Q: The target is a MerR family transcriptional regulator from Actinomycetes.

Target sequence: MQIGELASIVNASVRAIRYYEEQGLLRSGRTGRGHRVYDSDAVWRVRTIQQLYAAGLSSKTIRELDTCLGPRLLTPAQIDGLRAELKQLDAKATELGKARRRLAAIIDSSELVERGVTVAVALPGPTA

Starting nanobody, numbered sequentially along the chain: EVQLVESGGGLVQAGGSLRLSCVASGISLKNKFLAWYRQPPGNERDWVATIIGDKTFYADSVKGRFTVSRDNAKNTLYLQMNSLEPEDTATYYCWDDEYFIWGQGTLVTVSS

In silico complex, binder last:
Amino acid sequence: MQIGELASIVNASVRAIRYYEEQGLLRSGRTGRGHRVYDSDAVWRVRTIQQLYAAGLSSKTIRELDTCLGPRLLTPAQIDGLRAELKQLDAKATELGKARRRLAAIIDSSELVERGVTVAVALPGPTA
Amino acid sequence: EVQLVESGGGLVQAGGSLRLSCVASGISLKNKFLAWYRQPPGNERDWVATIIGDKTFYADSVKGRFTVSRDNAKNTLYLQMNSLEPEDTATYYCWDDEYFIWGQGTLVTVSS
Repeated sequence: MQIGELASIVNASVRAIRYYEEQGLLRSGRTGRGHRVYDSDAVWRVRTIQQLYAAGLSSKTIRELDTCLGPRLLTPAQIDGLRAELKQLDAKATELGKARRRLAAIIDSSELVERGVTVAVALPGPTA
Repeated sequence: EVQLVESGGGLVQAGGSLRLSCVASGISLKNKFLAWYRQPPGNERDWVATIIGDKTFYADSVKGRFTVSRDNAKNTLYLQMNSLEPEDTATYYCWDDEYFIWGQGTLVTVSS
């Protein structure tokens, strides 16, 4: 299939597909007239690339996972690579949770200090 | 747990029809990118058909003979195969790209 048909099938722009090719994530053949052609595995490849980007993986990491294989089965090495990425995502989610809790605590503490300072400033001091 | 289970395969004579089903559990099929692939005996996997939203796409070898559809109420993807030919003999798989999962496959054998 040519690039326009592939773009329609995977609901992507032609520019996006060209970008994936430039990043080494997707390969095309050529017709006798020089037009880009893609085999049936390209549909799976582009959809996989899109999902891996959505999961936050870089072009470099996606390229290293060798996701150019067809959609039938991932190799054990590819599965291990994806598991390693999942472990890293889990660790990042944990650290983000810690950061969120720390910021919430700072906000709560600042509001308490403001109320305490306001209350203390509002209290009339003894004069006498 | 997300699962896809294909059914509806069997032995059919050339010129016949079959309807394959792919029932999903643990995931809604509504508005998703879903596809049928097939693996002929001793050969690599080939793309057959795709449905995304309301749009459908077909490999040239099956265009006009196969129809992909989705029933959201039954959470089921269908492949209606008409005018079957011996080269359609394959194990047919449904596929969901969000979770990178396949069904177990259902065997279609078309005799001449």

A: The structures and the effects of each mutation are computed predictions, not measurements.

Q: Is the D97Q variant a weaker or stronger partner for the target?

A: Weaker, by prediction. D97, in the binder's CDR3, forms a salt bridge with target R47. Neutral glutamine gives up that charge pairing, which probably matters in this pose, and the variant finds no reliable placement.

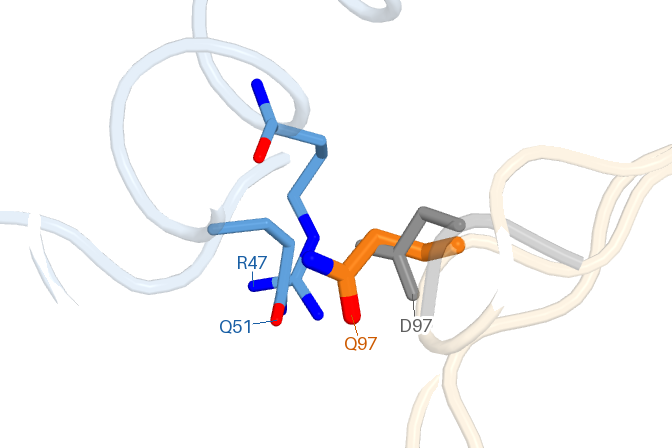
D97Q overlaid on the earlier pose near target R47 and Q51, with the old side chain gray, the new one orange and target residues blue. Throughout, dashed lines are the polar contacts of just the one model drawn; the text counts only contacts that most of the models share.

Q: What's F100H likely to do to binding?

A: Likely diminish it. F100, also in CDR3, rests against target T48 and Q51. Smaller, more polar histidine may cover them less well, though its placement is uncertain.

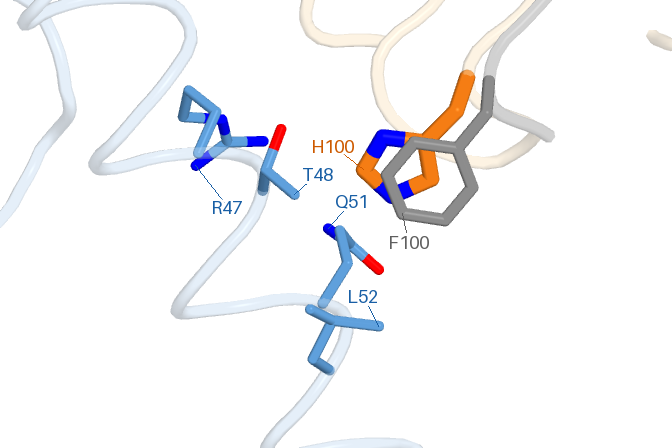
F100H overlaid on the earlier pose near target T48 and Q51.

Q: Would I52N strengthen the binder's grip?

A: Yes, in the model. CDR2's I52 only grazes target I9, N11 and R47, whereas asparagine hydrogen-bonds to the backbone of I9. A short polar side chain seems to suit this spot, and the variant becomes the running best.

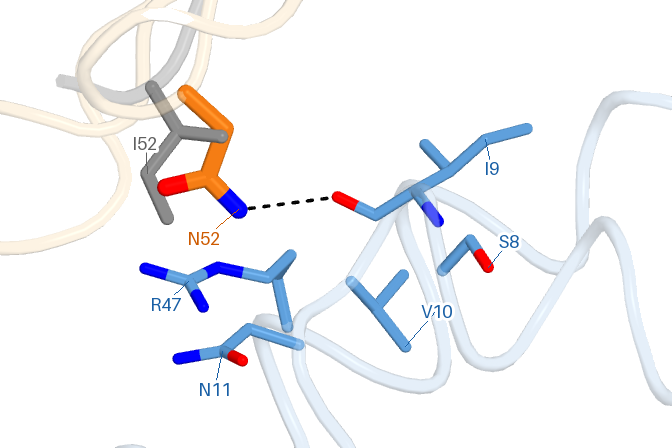
I52N beside target I9, N11 and R47.

Q: Tighter or looser binding after N52R/F57Y/E98Q?

A: Much looser, by prediction, with no dependable pose. Bulky arginine replaces the asparagine bonded to target I9, and tyrosine adds a hydroxyl where CDR2's F57 lies on target S8 and I9. CDR3's E98 only brushed target Q51. The three effects can't be separated.

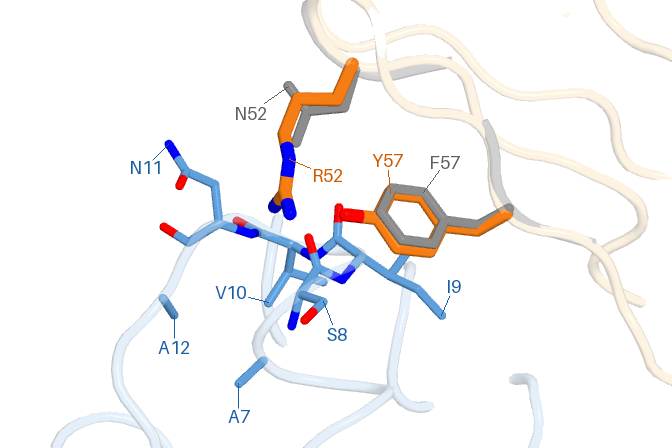
N52R and F57Y overlaid on the earlier pose near target S8, I9 and N11.

Q: Does F33Y/F57Y/Y58G improve affinity?

A: No, predicted affinity drops sharply, and no clear pose emerges. CDR1's F33 packs against target I9 and R47, and its new hydroxyl, like the one at 57, may fit poorly. Glycine could also loosen CDR2, although Y58 hardly reached target E5.

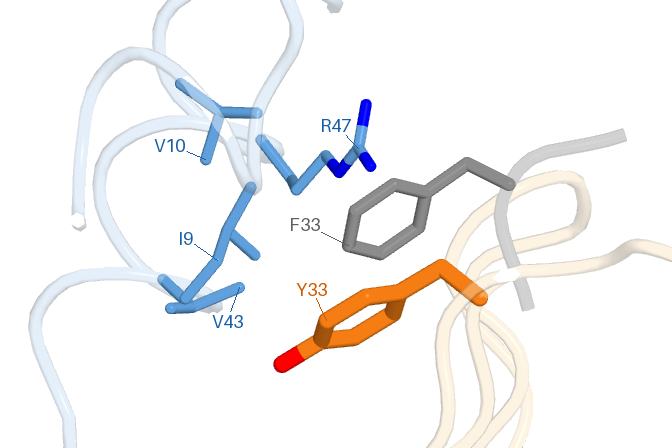
F33Y near target I9, V43 and R47.

Q: Is the F57I variant a weaker or stronger partner?

A: Weaker, it appears. Isoleucine stays hydrophobic but lacks the flat ring lying over target S8 and I9. That may cost contact in this arrangement, though the new geometry is uncertain.

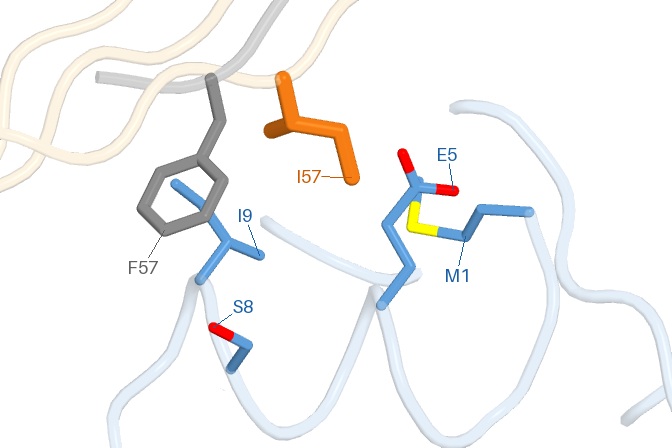
F57I near target S8 and I9.

Q: What's T50V/F57Q/E98Y likely to do to binding?

A: Likely diminish it. The binder shifts. In CDR2, V50 keeps threonine's contact with target I9 and adds W44, while Q57 trades S8 and I9 for M1. Y98 makes no lasting contact. Binder F33 and A35 gain packing on target W44, but framework Y37 loses its hydrogen bond to that residue's backbone, and framework W47 leaves target M1 and I9. The losses seem to outweigh the gains.

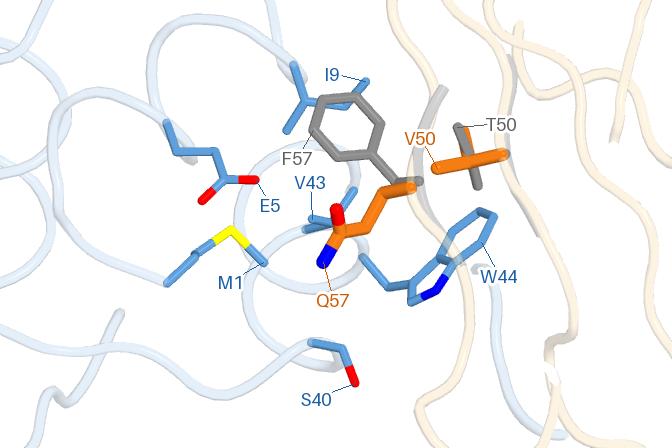
F57Q and T50V near target M1, I9 and W44, with the old binder overlaid on the new pose.

Q: Would F33L/T50D/N52S strengthen the grip?

A: No, the modelled grip is far weaker, with no trustworthy pose. All three positions touched target I9. Leucine removes a ring, aspartate puts a charge beside a hydrophobic side chain, and serine may be too short for the backbone bond. Any could contribute.

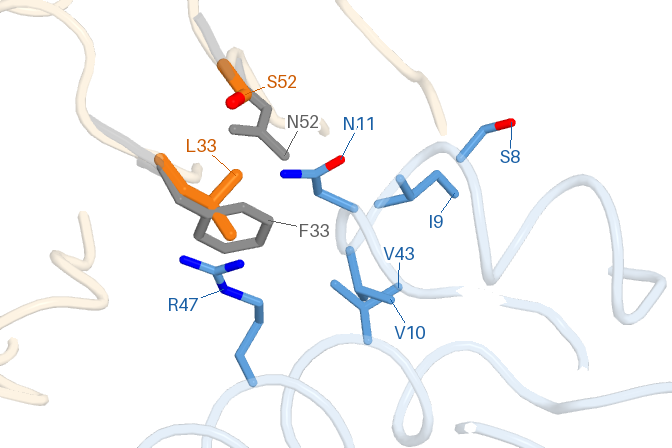
F33L and N52S overlaid on the earlier pose near target I9 and R47.

Q: Tighter or looser after T50I?

A: Tighter, by prediction. Like threonine, isoleucine packs against target I9, but its larger, wholly nonpolar surface is plausibly a better match. Binder D46 and W47 gain hydrogen bonds to target S40, although D46 also nears the like-charged target D41. Binder Y37 loses its bond to target W44, and W47 its contact with target M1. T50I joins I52N in the running best.

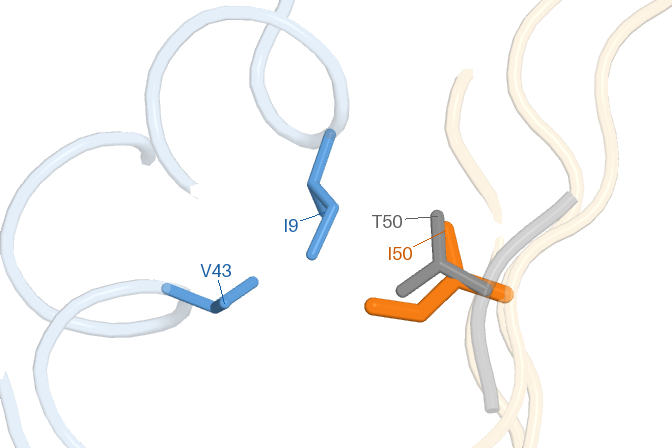
T50I beside target I9 and V43.

Q: Does I50L/N52Q/E98Y improve affinity?

A: No, computed affinity falls steeply, and the placement is unreliable. Leucine branches differently against target I9, and glutamine may overshoot the backbone that asparagine reaches. Either could matter, and Y98's share is unknown.

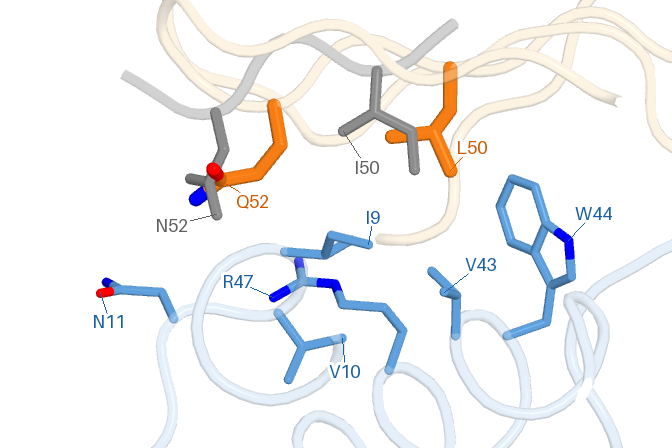
N52Q and I50L near target I9, N11 and V43.

Q: Is K30S/I50T/N52T a weaker or stronger partner?

A: Much weaker, it appears. CDR1 position 30 has no stable contact either way. Both threonines merely skim target I9, so the packing and backbone bond there are gone, and binder F33 loses I9 too. Binder Y37 gains contact with target W44, but undoing both earlier gains probably dominates.

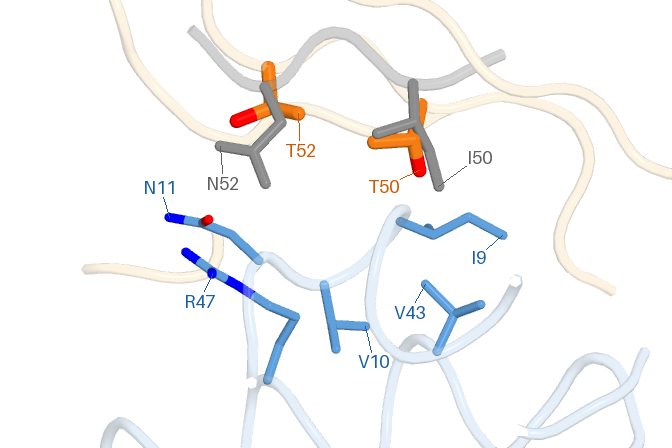
N52T and I50T near target I9 and V43.

Q: What's F33W/N52W/F57W likely to do to binding?

A: Likely diminish it. W33 bonds to target I9's backbone and packs against V43 and R47, W52 swaps its backbone bond for contact with target N11, and W57 still covers target S8 and I9. However, binder I50 loses target I9, and hydrogen bonds to target S40 and Q51 disappear. The three large rings may hold their neighbours away.

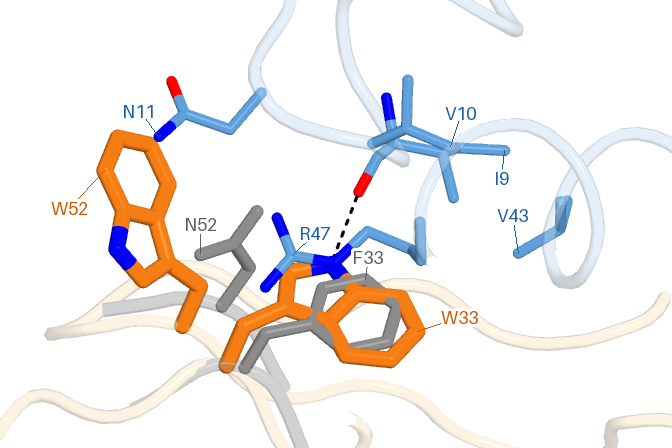
F33W and N52W near target I9, N11, V43 and R47.

Q: Would D97Q strengthen the grip of the current running best?

A: No, it is predicted to weaken it greatly. Here D97 has both a salt bridge to target R47 and a hydrogen bond to target Q51. Glutamine hydrogen-bonds to R47 and its backbone, but loses Q51 and the charge pairing, while binder I50 slips off target I9. Neutral bonds to R47 seem insufficient by themselves.

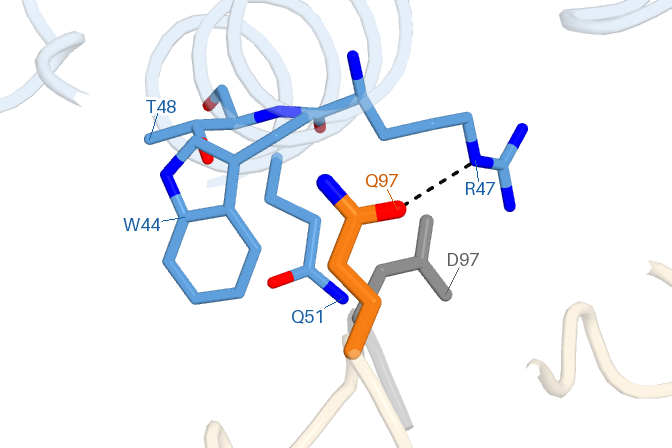
D97Q beside target R47 and Q51.

Q: Tighter or looser after N52P/D97Q/F100S?

A: Far looser, by prediction, with no credible pose. Proline cannot donate the hydrogen bond to target I9, the salt bridge to target R47 goes, and little serine replaces the ring on target T48 and Q51. Three footholds are probably lost together.

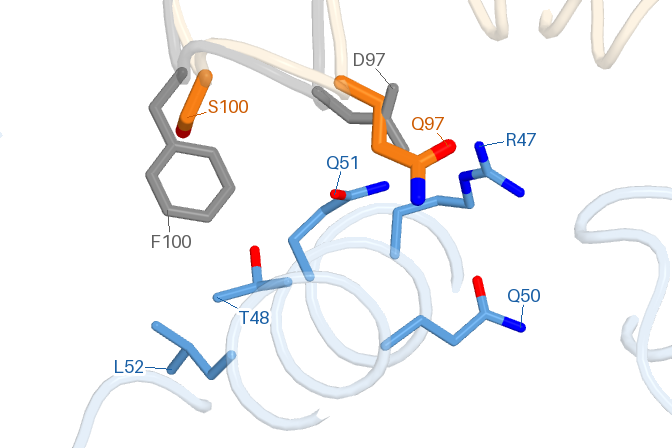
D97Q and F100S overlaid on the earlier pose near target R47, T48 and Q51.

Q: Does F33Q/I50F/W95M improve affinity?

A: No, expected affinity plunges, and the binder has no clear placement. CDR3's W95 lay against target W44 and R47, and F33 against target I9 and R47. Flexible chains replace both rings, while phenylalanine at 50 may crowd I9. No single culprit can be named.

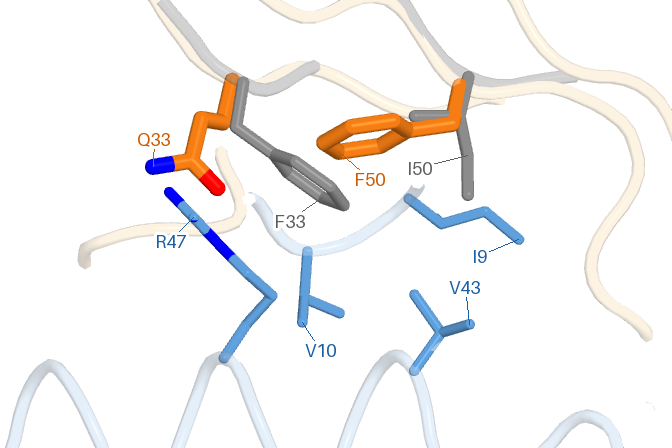
F33Q and I50F overlaid on the earlier pose near target I9 and R47.

Q: Is F57I/D97Q/F100R a weaker or stronger partner?

A: Stronger, it appears, and all three carry forward into the running best. The pose shifts. Where F100 touched target T48 and Q51, R100 lies against L69 and L74 and hydrogen-bonds to the backbone of G70 and R72. Arginine's long chain and hydrogen-bond donors suit such a loop. Q97 gives up the salt bridge but bonds to target R47, Q51 and the L69 backbone, and I57 covers target M1, E5 and I9. Binder F33, A35 and Y37 gain contacts with target W44.

F57I and D97Q each did worse alone, so their value seems to depend on the new arrangement. F100R is never tested alone, so the credit belongs to the combination.

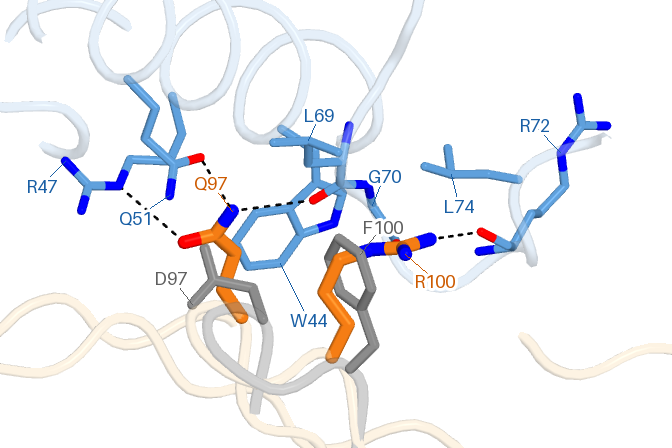
F100R and D97Q near target R47, Q51, L69, G70, R72 and L74, with the old binder overlaid on the new pose.

Q: What's F33L/L34Q/I50L likely to do to binding?

A: Likely diminish it greatly, leaving no convincing pose. F33 now packs against target V10, W44 and R47, and I50 against target S40, V43 and W44, so leucines may spoil a close fit. CDR1's L34 has little contact with W44, but glutamine there could disturb the nanobody's core.

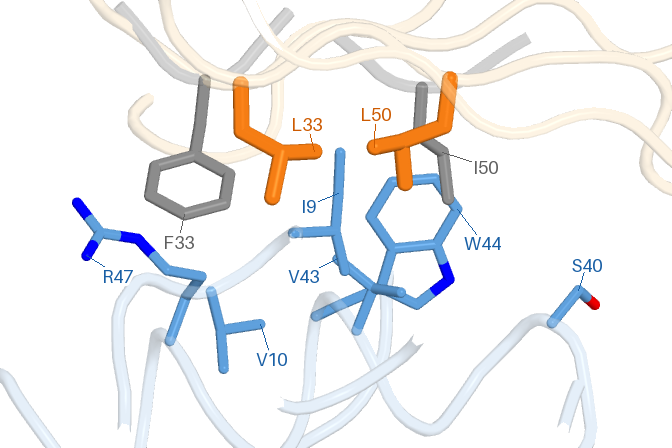
F33L and I50L near target V10, V43, W44 and R47.

Q: Which design is best overall?

A: T50I/I52N/F57I/D97Q/F100R, with a confidently modelled interface and much better predicted binding than the start.

Final sequence: EVQLVESGGGLVQAGGSLRLSCVASGISLKNKFLAWYRQPPGNERDWVAIINGDKTIYADSVKGRFTVSRDNAKNTLYLQMNSLEPEDTATYYCWDQEYRIWGQGTLVTVSS

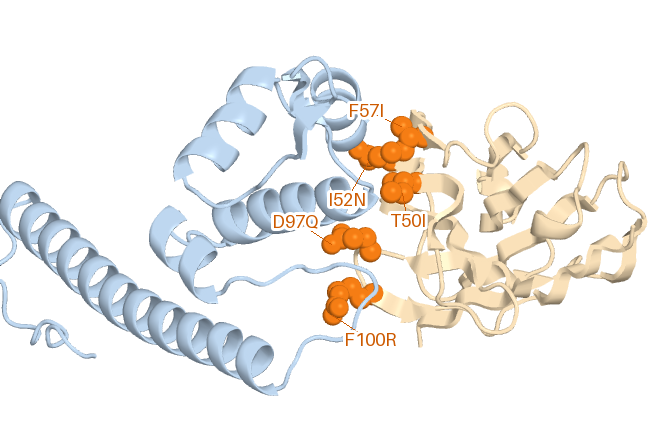
The final complex, with the target pale blue, the binder pale orange and side chains that differ from the start as orange spheres.

Q: What does this target want from a binder?

A: The predictions favor nonpolar packing around target W44, from binder F33, A35, I50 and W95, with Y37 adding a hydrogen bond and W102 resting on nearby target P71. At target I9, they favor a short hydrogen-bond donor, binder N52, alongside hydrophobic I57 and K55, which bonds to target S8 and N11.

Target R47 and Q51 need a polar partner at binder 97. Aspartate is preferred in the original pose, and glutamine is favored only together with I57 and R100, whose side chain reaches the target's L69–L74 loop.

The changes to avoid are replacing F33 or N52, putting a polar residue at 50, and removing the charge at 97 without compensating contacts. Most of these appear only in combinations, so their individual costs remain uncertain.